Biochemist: The target is a PepSY domain-containing protein from Massilia: MIAGALIAVLSGAACANPVHMTLAKMTQTKRKAALGEAVTDAGIKCIGIKRAIYQGSDERDTALWSARCVDGRLFAVEIDSDAQGTTRVQRCKSRKRGASNCKFKGRF

The starting nanobody, numbered sequentially along its chain, is: QVQLVESGGGMVQPGGSLRLSCAASGFTVSDARMSWVRRAPGKGPEWVSTIRRVVGITSYADSVKGRFTISRDNAKNTLYLQMNSLKPEDTALYYCTATGPGSSIYSPGRYDYWGQGTQVTVSS

Predicted complex (target, then binder):
Amino acid sequence: MIAGALIAVLSGAACANPVHMTLAKMTQTKRKAALGEAVTDAGIKCIGIKRAIYQGSDERDTALWSARCVDGRLFAVEIDSDAQGTTRVQRCKSRKRGASNCKFKGRF
Amino acid sequence: QVQLVESGGGMVQPGGSLRLSCAASGFTVSDARMSWVRRAPGKGPEWVSTIRRVVGITSYADSVKGRFTISRDNAKNTLYLQMNSLKPEDTALYYCTATGPGSSIYSPGRYDYWGQGTQVTVSS
């Protein structure tokens, strides 16, 4: 039995998502700028990102980032593991109890 | 009016180098996602490399990674592709492309503007 296979393994797959790795290695200032560009590339006005937090990757190595605009709006930015780094942006909306429809797992 | 004009193609032996240029007008190159796309004889378009807007994150197809370098000169409003260690398989018509913002979904393969292309031929 493979008891206690602590899955601490994985992050060594950094080459698995090259655009995400580039983003993760940036200074916070450049990272905020890059995520702001993703938001504005989606046709959404945002003067700047005040907070950006990595939310993890899925089994296909799609990386999820939260990006909060200085005006308070919150976005989910998904970056696929393909060489081009296909990127999707979704606005997160508050629900009755303040829950985000973006299903972030940690701080955002 | 947006215009993209490629130059710098030519014939070169395997292992050689070329630098392609793409002069842009009608927009600022740092305001668009700029890409190189190539078409080999008898084949469909193949994405080669992309440079993103202001921050300039670059991406490369696996077939060219380590040999090709995309760059731009914002003062000259020009996109470049430095091609080193050229192989016969790199023989193609190379296009400069630009993609603007406009959708909450970015799909690979969306290219809004195209140049006429510049021919690269790698043969012994």

Every structure and outcome here is a computed prediction, unconfirmed by experiment.

What happens with R52N in the binder?

Structural biologist: R52, in CDR2, hydrogen-bonds to the backbone of target Q84. With asparagine there, predicted affinity falls sharply, so the starting design remains our template. The variant cannot be placed reliably on the target. Asparagine is also a hydrogen-bond donor, but probably lacks the reach of arginine.

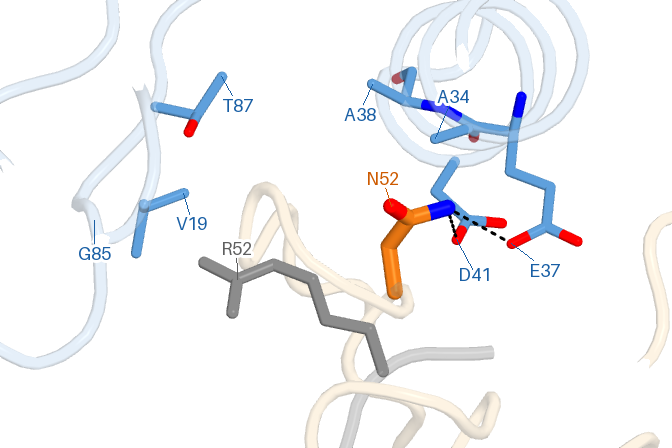
R52N near target E37, D41, G85 and T87, with the old side chain gray, the new one orange and target residues blue. Here and below, any dashes link polar atoms that lie close in one sampled model; the text goes by what most predictions agree on, which may be fewer bonds.

Biochemist: What about R33H, in CDR1?

Structural biologist: Binder R33 forms a salt bridge with target D41. The replacement is expected to help greatly, and this variant becomes the template. H33 both hydrogen-bonds to D41 and rests against it. A compact polar ring may fit this space better than a long arginine, even at the cost of a charge pair.

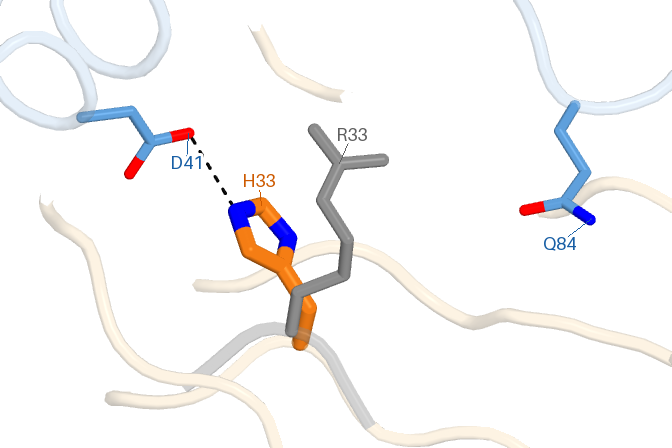
R33H with target D41 and Q84.

Biochemist: How does I57M fare?

Structural biologist: I57, in CDR2, lies against target T22 and M26. The predicted effect is negative, so isoleucine stays. Methionine touches the same residues and binder H33 gains contact with target E37, but binder R52 and R53 lose their hydrogen bonds to the backbone of target G85 and E37, respectively. The longer, more flexible side chain may shift how the loop sits.

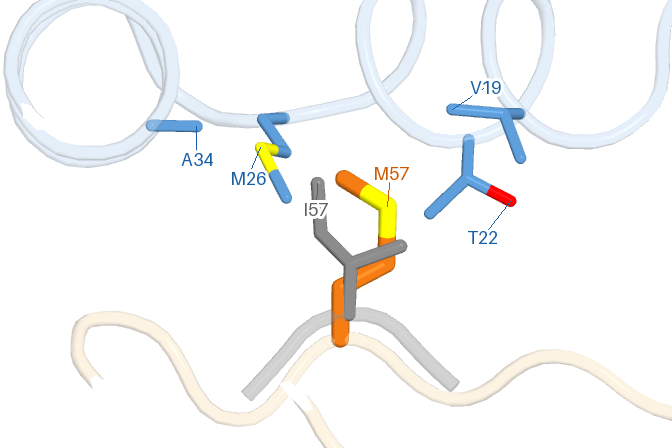
I57M among target V19, T22, M26 and A34.

Biochemist: And R53H/S103I together?

Structural biologist: R53, in CDR2, grips a target helix: it lies along E37, hydrogen-bonds to that residue's backbone and to T40, and forms a salt bridge with D41. S103, in CDR3, bonds backbone to backbone with target D41 and A42. The pair is expected to hurt badly and is dropped. No dependable binding arrangement emerges. Histidine plausibly cannot match arginine's reach and charge, but isoleucine could also crowd CDR3, and the effects cannot be separated.

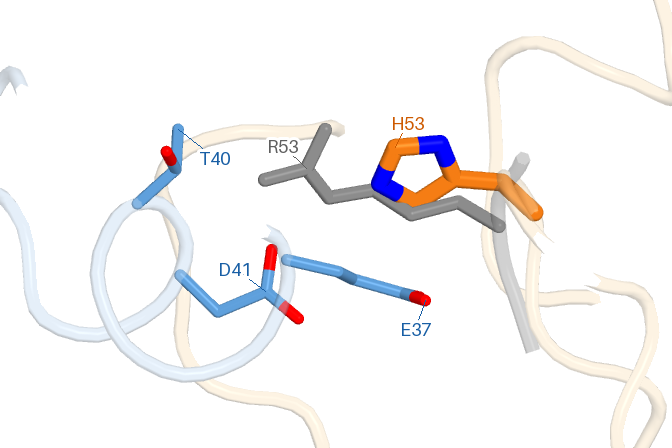
R53H beside target E37, T40 and D41.

Biochemist: What does T99A do?

Structural biologist: T99, in CDR3, has no consistent contact with the target. Predicted affinity is about the same, and the template keeps threonine. Alanine makes no lasting contact either, which suggests that the threonine hydroxyl contributes little to this interface.

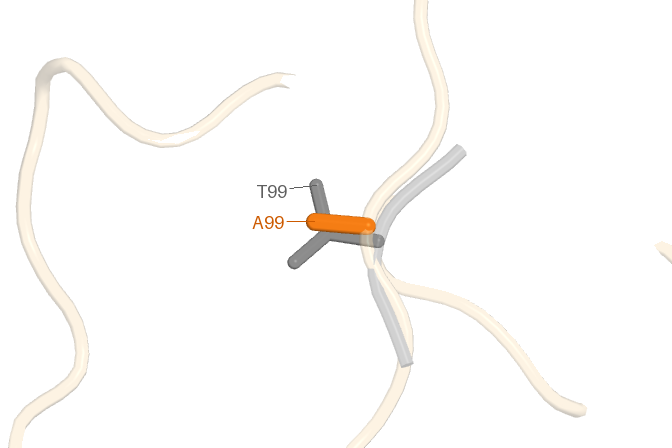
T99A, with no target residue close enough to be drawn.

Biochemist: How about A32Y/S107P?

Structural biologist: A32, in CDR1, makes no stable target contact, while S107, in CDR3, only grazes target T86. Predicted affinity rises sharply, and both replacements join H33 in the template. Y32 still has no regular partner, but P107 settles against target Q84 and T86. Binder R52 gains a hydrogen bond to target T87, and binder I57 reaches target V19, while binder Y106 and P108 lose their packing against target T87 and T86, respectively. Proline may stiffen CDR3 in a suitable shape, though tyrosine could act indirectly, so neither gets sole credit.

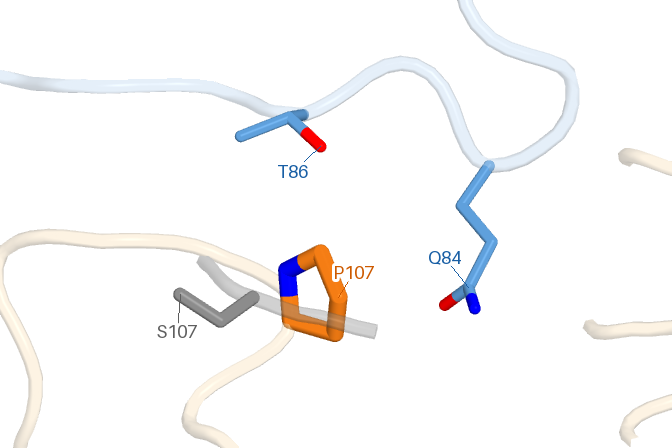
S107P with target Q84 and T86.

Biochemist: What follows from H33F?

Structural biologist: Binder H33 hydrogen-bonds to target D41. Phenylalanine is expected to hurt, and histidine stays. The new ring rests on D41 but cannot hydrogen-bond to it, which is the likely cost. CDR2 also rearranges: it gains contacts with target K30 and Q84 and a bond from its V54 backbone to target E37, but its R53 loses the bond to the E37 backbone and its I57 leaves target V19.

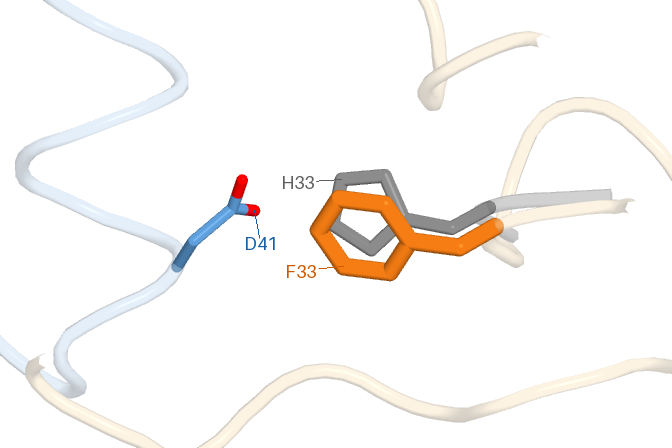
H33F beside target D41.

Biochemist: And Y106H, in CDR3?

Structural biologist: Binder Y106 pairs its backbone with that of target T87. Predicted affinity falls, so tyrosine is retained. H106 lacks that bond and only brushes target T86, and its neighbor I105 loses contact with target R88. Although the bond belongs to the main chain, the larger side chain may help hold this stretch against the target strand.

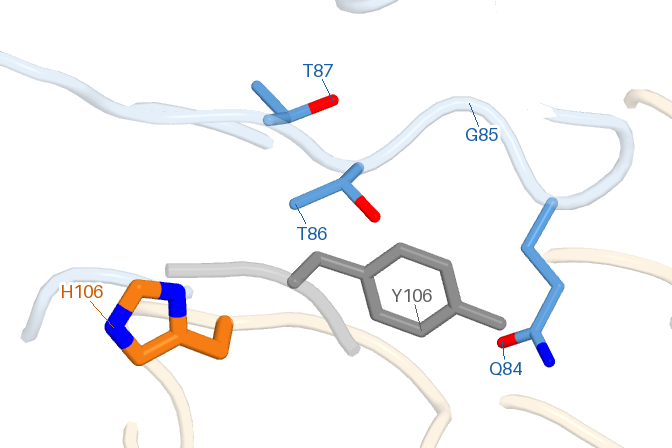
Y106H near target Q84, G85, T86 and T87.

Biochemist: What is the effect of V54L?

Structural biologist: V54, in CDR2, leans on target E37. The predicted effect is roughly neutral, and valine stays. Leucine has no persistent contact with the target, so that bit of packing appears dispensable.

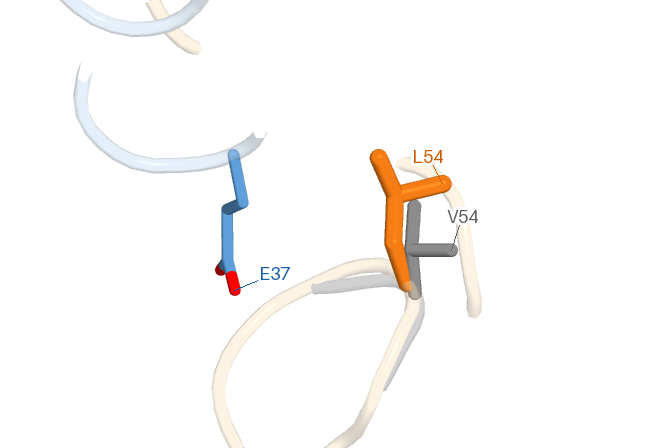
V54L with target E37.

Biochemist: How does S104D compare?

Structural biologist: S104, in CDR3, shares a backbone hydrogen bond with target V89. Predicted affinity hardly moves, leaving the template as it is. Aspartate keeps the bond and adds contact with target A42. The main chain seems to do the work here, which would explain why an added charge is tolerated.

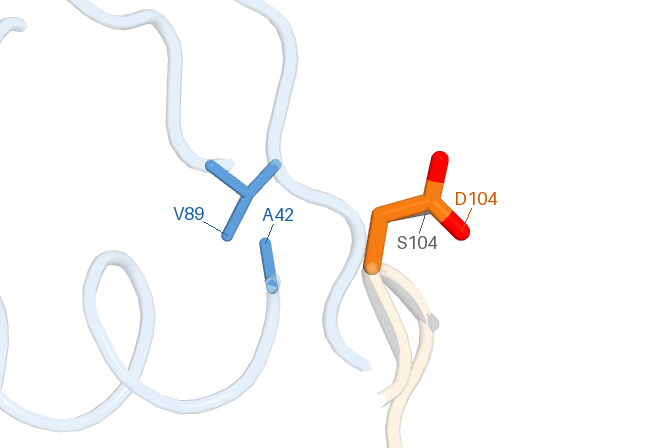
S104D near target A42 and V89.

Biochemist: And S104N at the same position?

Structural biologist: The comparison is again with serine and its backbone bond to target V89. Asparagine is expected to make little difference and is not carried forward. It preserves that bond and adds another to the V89 backbone. An extra hydrogen bond need not pay off, perhaps because it merely replaces one made with water.

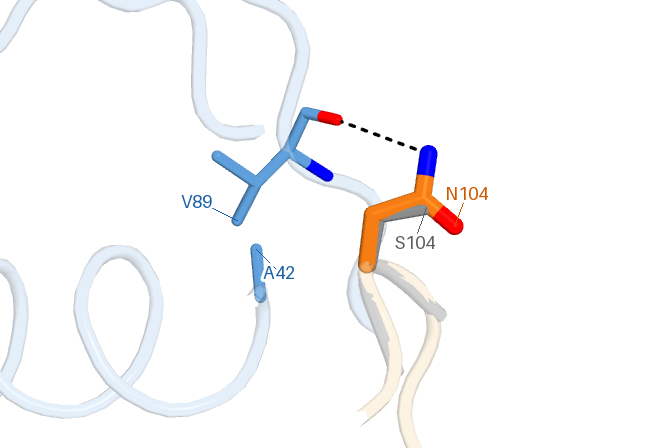
S104N near target A42 and V89.

Biochemist: What happens with R52Y/Y106F?

Structural biologist: In this template, binder R52 hydrogen-bonds to target T87 and to the backbone of target Q84 and G85, while binder Y106 pairs with the T87 backbone. The predicted effect is strongly negative, and neither replacement is kept. The modelled complex is too uncertain for its contacts to be read. Given R52N, losing arginine is the likelier cause, but removing the hydroxyl of Y106 may contribute.

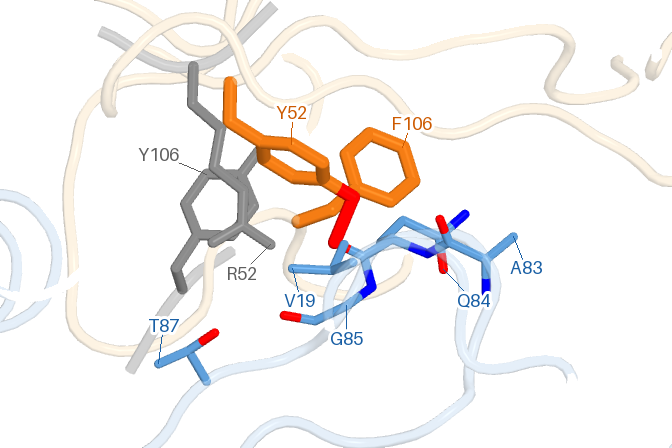
R52Y/Y106F with target V19, A83, Q84, G85 and T87.

Biochemist: What about V54Y?

Structural biologist: Binder V54 sits against target E37. Predicted affinity stays about level, and the template is unchanged. Tyrosine rests on E37 too. With valine, leucine and tyrosine all faring alike, this position probably has room to spare and gains little from added bulk.

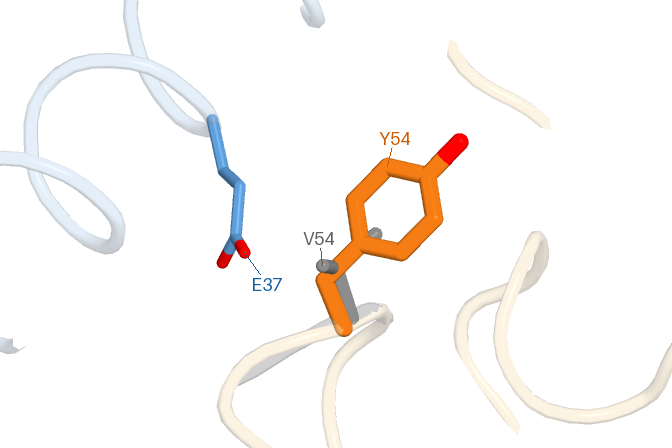
V54Y beside target E37.

Biochemist: How does S59Y/P107H turn out?

Structural biologist: S59, in CDR2, just skims target A83 and Q84, and P107, in CDR3, lies against target Q84 and T86. This variant is expected to hurt severely and is set aside. Y59 reaches target V19, but H107 has no consistent contact. Binder R52 loses its hydrogen bonds to target Q84, G85 and T87 and lies against target E37 instead, while binder H33 gains packing against E37 and D41 on the same helix. Disruption of the R52 bonds likely explains the loss, whether it comes from the bulky tyrosine, the missing proline or both.

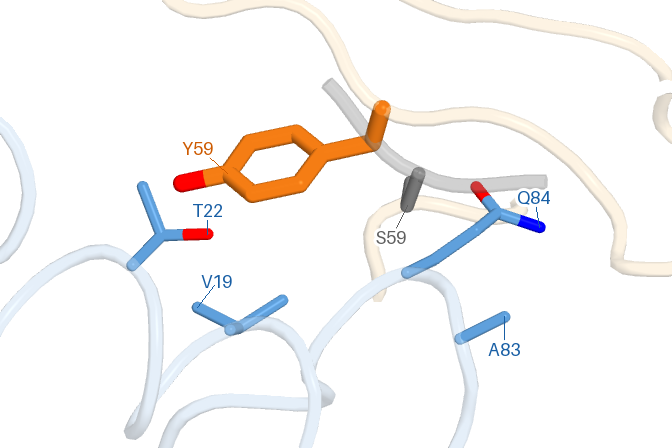
S59Y among target V19, T22, A83 and Q84.

Biochemist: And Y32S/H33R, both in CDR1?

Structural biologist: Binder Y32 has no regular target partner, and H33 hydrogen-bonds to target D41. Predicted affinity falls steeply, so the template stands. S32 makes no stable contact, and R33 only grazes target Q84, without recovering its original salt bridge. Binder R52 loses its bond to target T87, and binder P101 and S103 lose their packing and backbone bond, respectively, with D41. Arginine may unsettle the region around D41, though this pair alone cannot establish that.

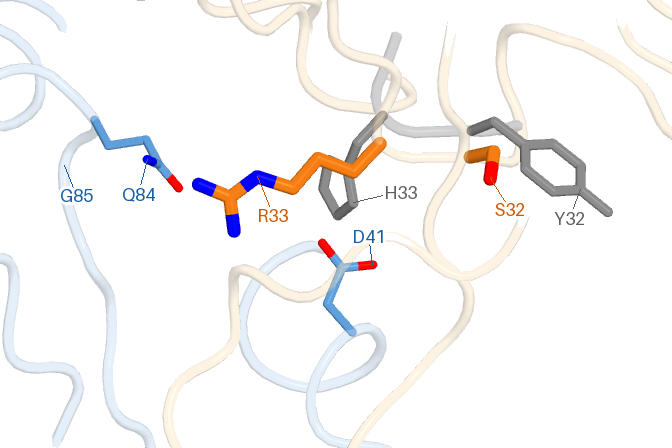
Y32S/H33R with target D41, Q84 and G85.

Biochemist: What does H33R do by itself?

Structural biologist: It replaces the same histidine bonded to target D41, leaving binder Y32 in place. The predicted effect is again strongly negative, and H33 is retained. R33 finds no steady partner. Binder R52 loses its bonds to target G85 and T87, and binder I57 leaves target V19; new contacts from binder V54, Y106 and P108 do not compensate. Arginine alone is therefore enough for a large loss, probably because it fits poorly here and disturbs its neighbors.

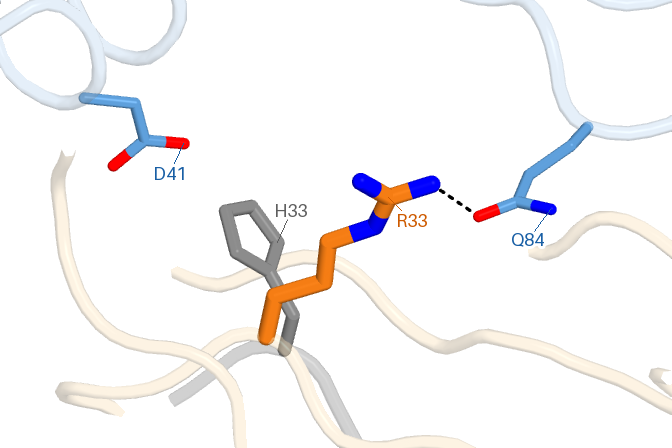
H33R near target D41 and Q84.

Biochemist: How about R53I?

Structural biologist: Binder R53 holds target E37 and T40 through hydrogen bonds and D41 through a salt bridge. Isoleucine is expected to hurt greatly and is not adopted. It makes only glancing contact with E37 and D41, though binder S59 now rests on target Q84. A short hydrocarbon offers neither charge nor hydrogen-bond donors, both of which this acidic stretch of helix appears to favor.

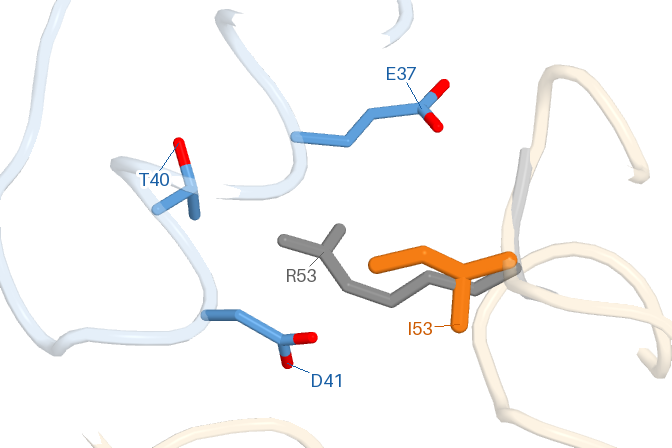
R53I beside target E37, T40 and D41.

Biochemist: What is the prediction for R52F?

Structural biologist: Binder R52 bonds to target T87 and the backbone of Q84 and G85. Predicted affinity falls a long way, so arginine stays. The variant has no trustworthy placement on the target. Phenylalanine cannot make those hydrogen bonds, and together with the asparagine result this suggests that the site needs both length and the multiple donors of a guanidinium group.

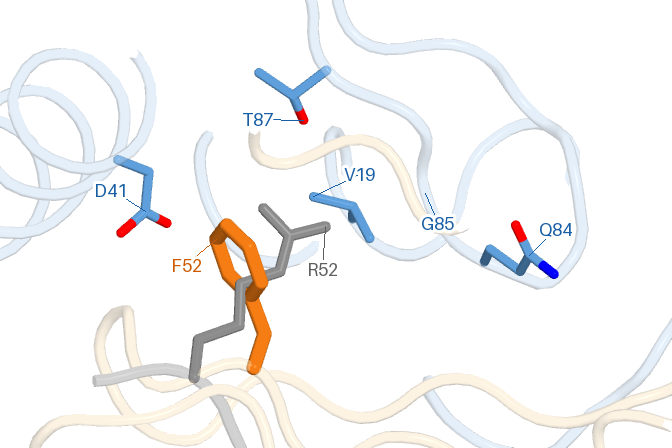
R52F with target V19, D41, Q84, G85 and T87.

Biochemist: And R52N/R53Y?

Structural biologist: Binder R52 engages target Q84, G85 and T87, while binder R53 engages target E37, T40 and D41. The predicted effect is negative and large, and the template is kept. How this variant would sit on the target is unresolved. It likely gives up CDR2's polar hold on both patches, consistent with the single replacements at each position, though the loss cannot be divided between them.

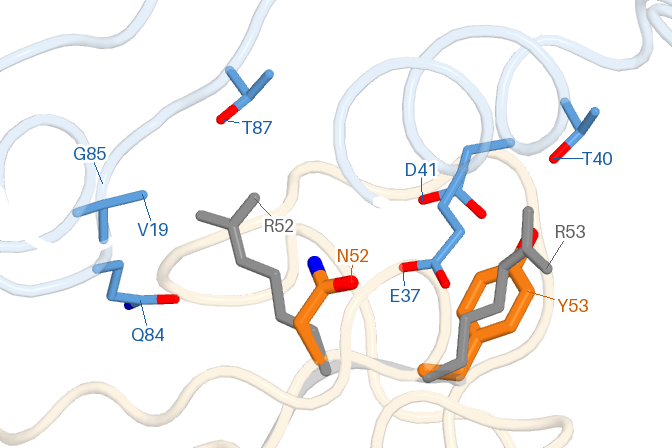
R52N/R53Y laid onto the template's pose, with target E37, T40, D41, Q84, G85 and T87 among the residues drawn.

Biochemist: Which design comes out best overall?

Structural biologist: The one carrying A32Y/R33H/S107P. Its predicted affinity is far above that of the starting nanobody, and its interface is modelled with confidence. Its sequence is: QVQLVESGGGMVQPGGSLRLSCAASGFTVSDYHMSWVRRAPGKGPEWVSTIRRVVGITSYADSVKGRFTISRDNAKNTLYLQMNSLKPEDTALYYCTATGPGSSIYPPGRYDYWGQGTQVTVSS

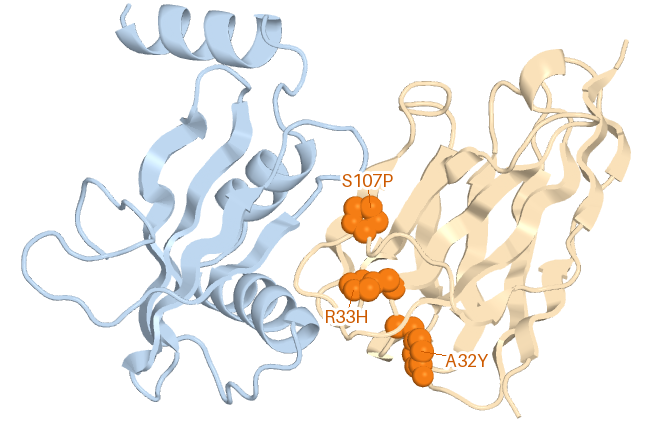
The whole final complex, with the target pale blue, the binder pale orange and the side chains of A32Y/R33H/S107P as orange spheres.

Biochemist: So what does this target want from a binder?

Structural biologist: The predictions favor arginine at binder positions 52 and 53, the former bonding to target Q84, G85 and T87, the latter to the helix bearing E37, T40 and D41. At binder position 33 they favor histidine, a compact ring able to hydrogen-bond to target D41. Binder V55 and I57 supply hydrophobic packing around target M26, with isoleucine preferred to methionine at 57, and framework W47 covers target A83 and Q84.

CDR3 works largely through its backbone, which bonds to target D41, A42, T87 and V89, so its shape probably matters most. The predictions prefer tyrosine to histidine at binder 106, and favor P107 together with Y32, although their separate contributions are unknown. Binder positions 54, 99 and 104 tolerate the replacements tried, without gain.

The changes to avoid, by these predictions, are replacing either CDR2 arginine, putting arginine or phenylalanine at 33, and combining Y59 with H107. New contacts elsewhere are not expected to make up for disturbing the hydrogen bonds around target D41 and Q84 to T87.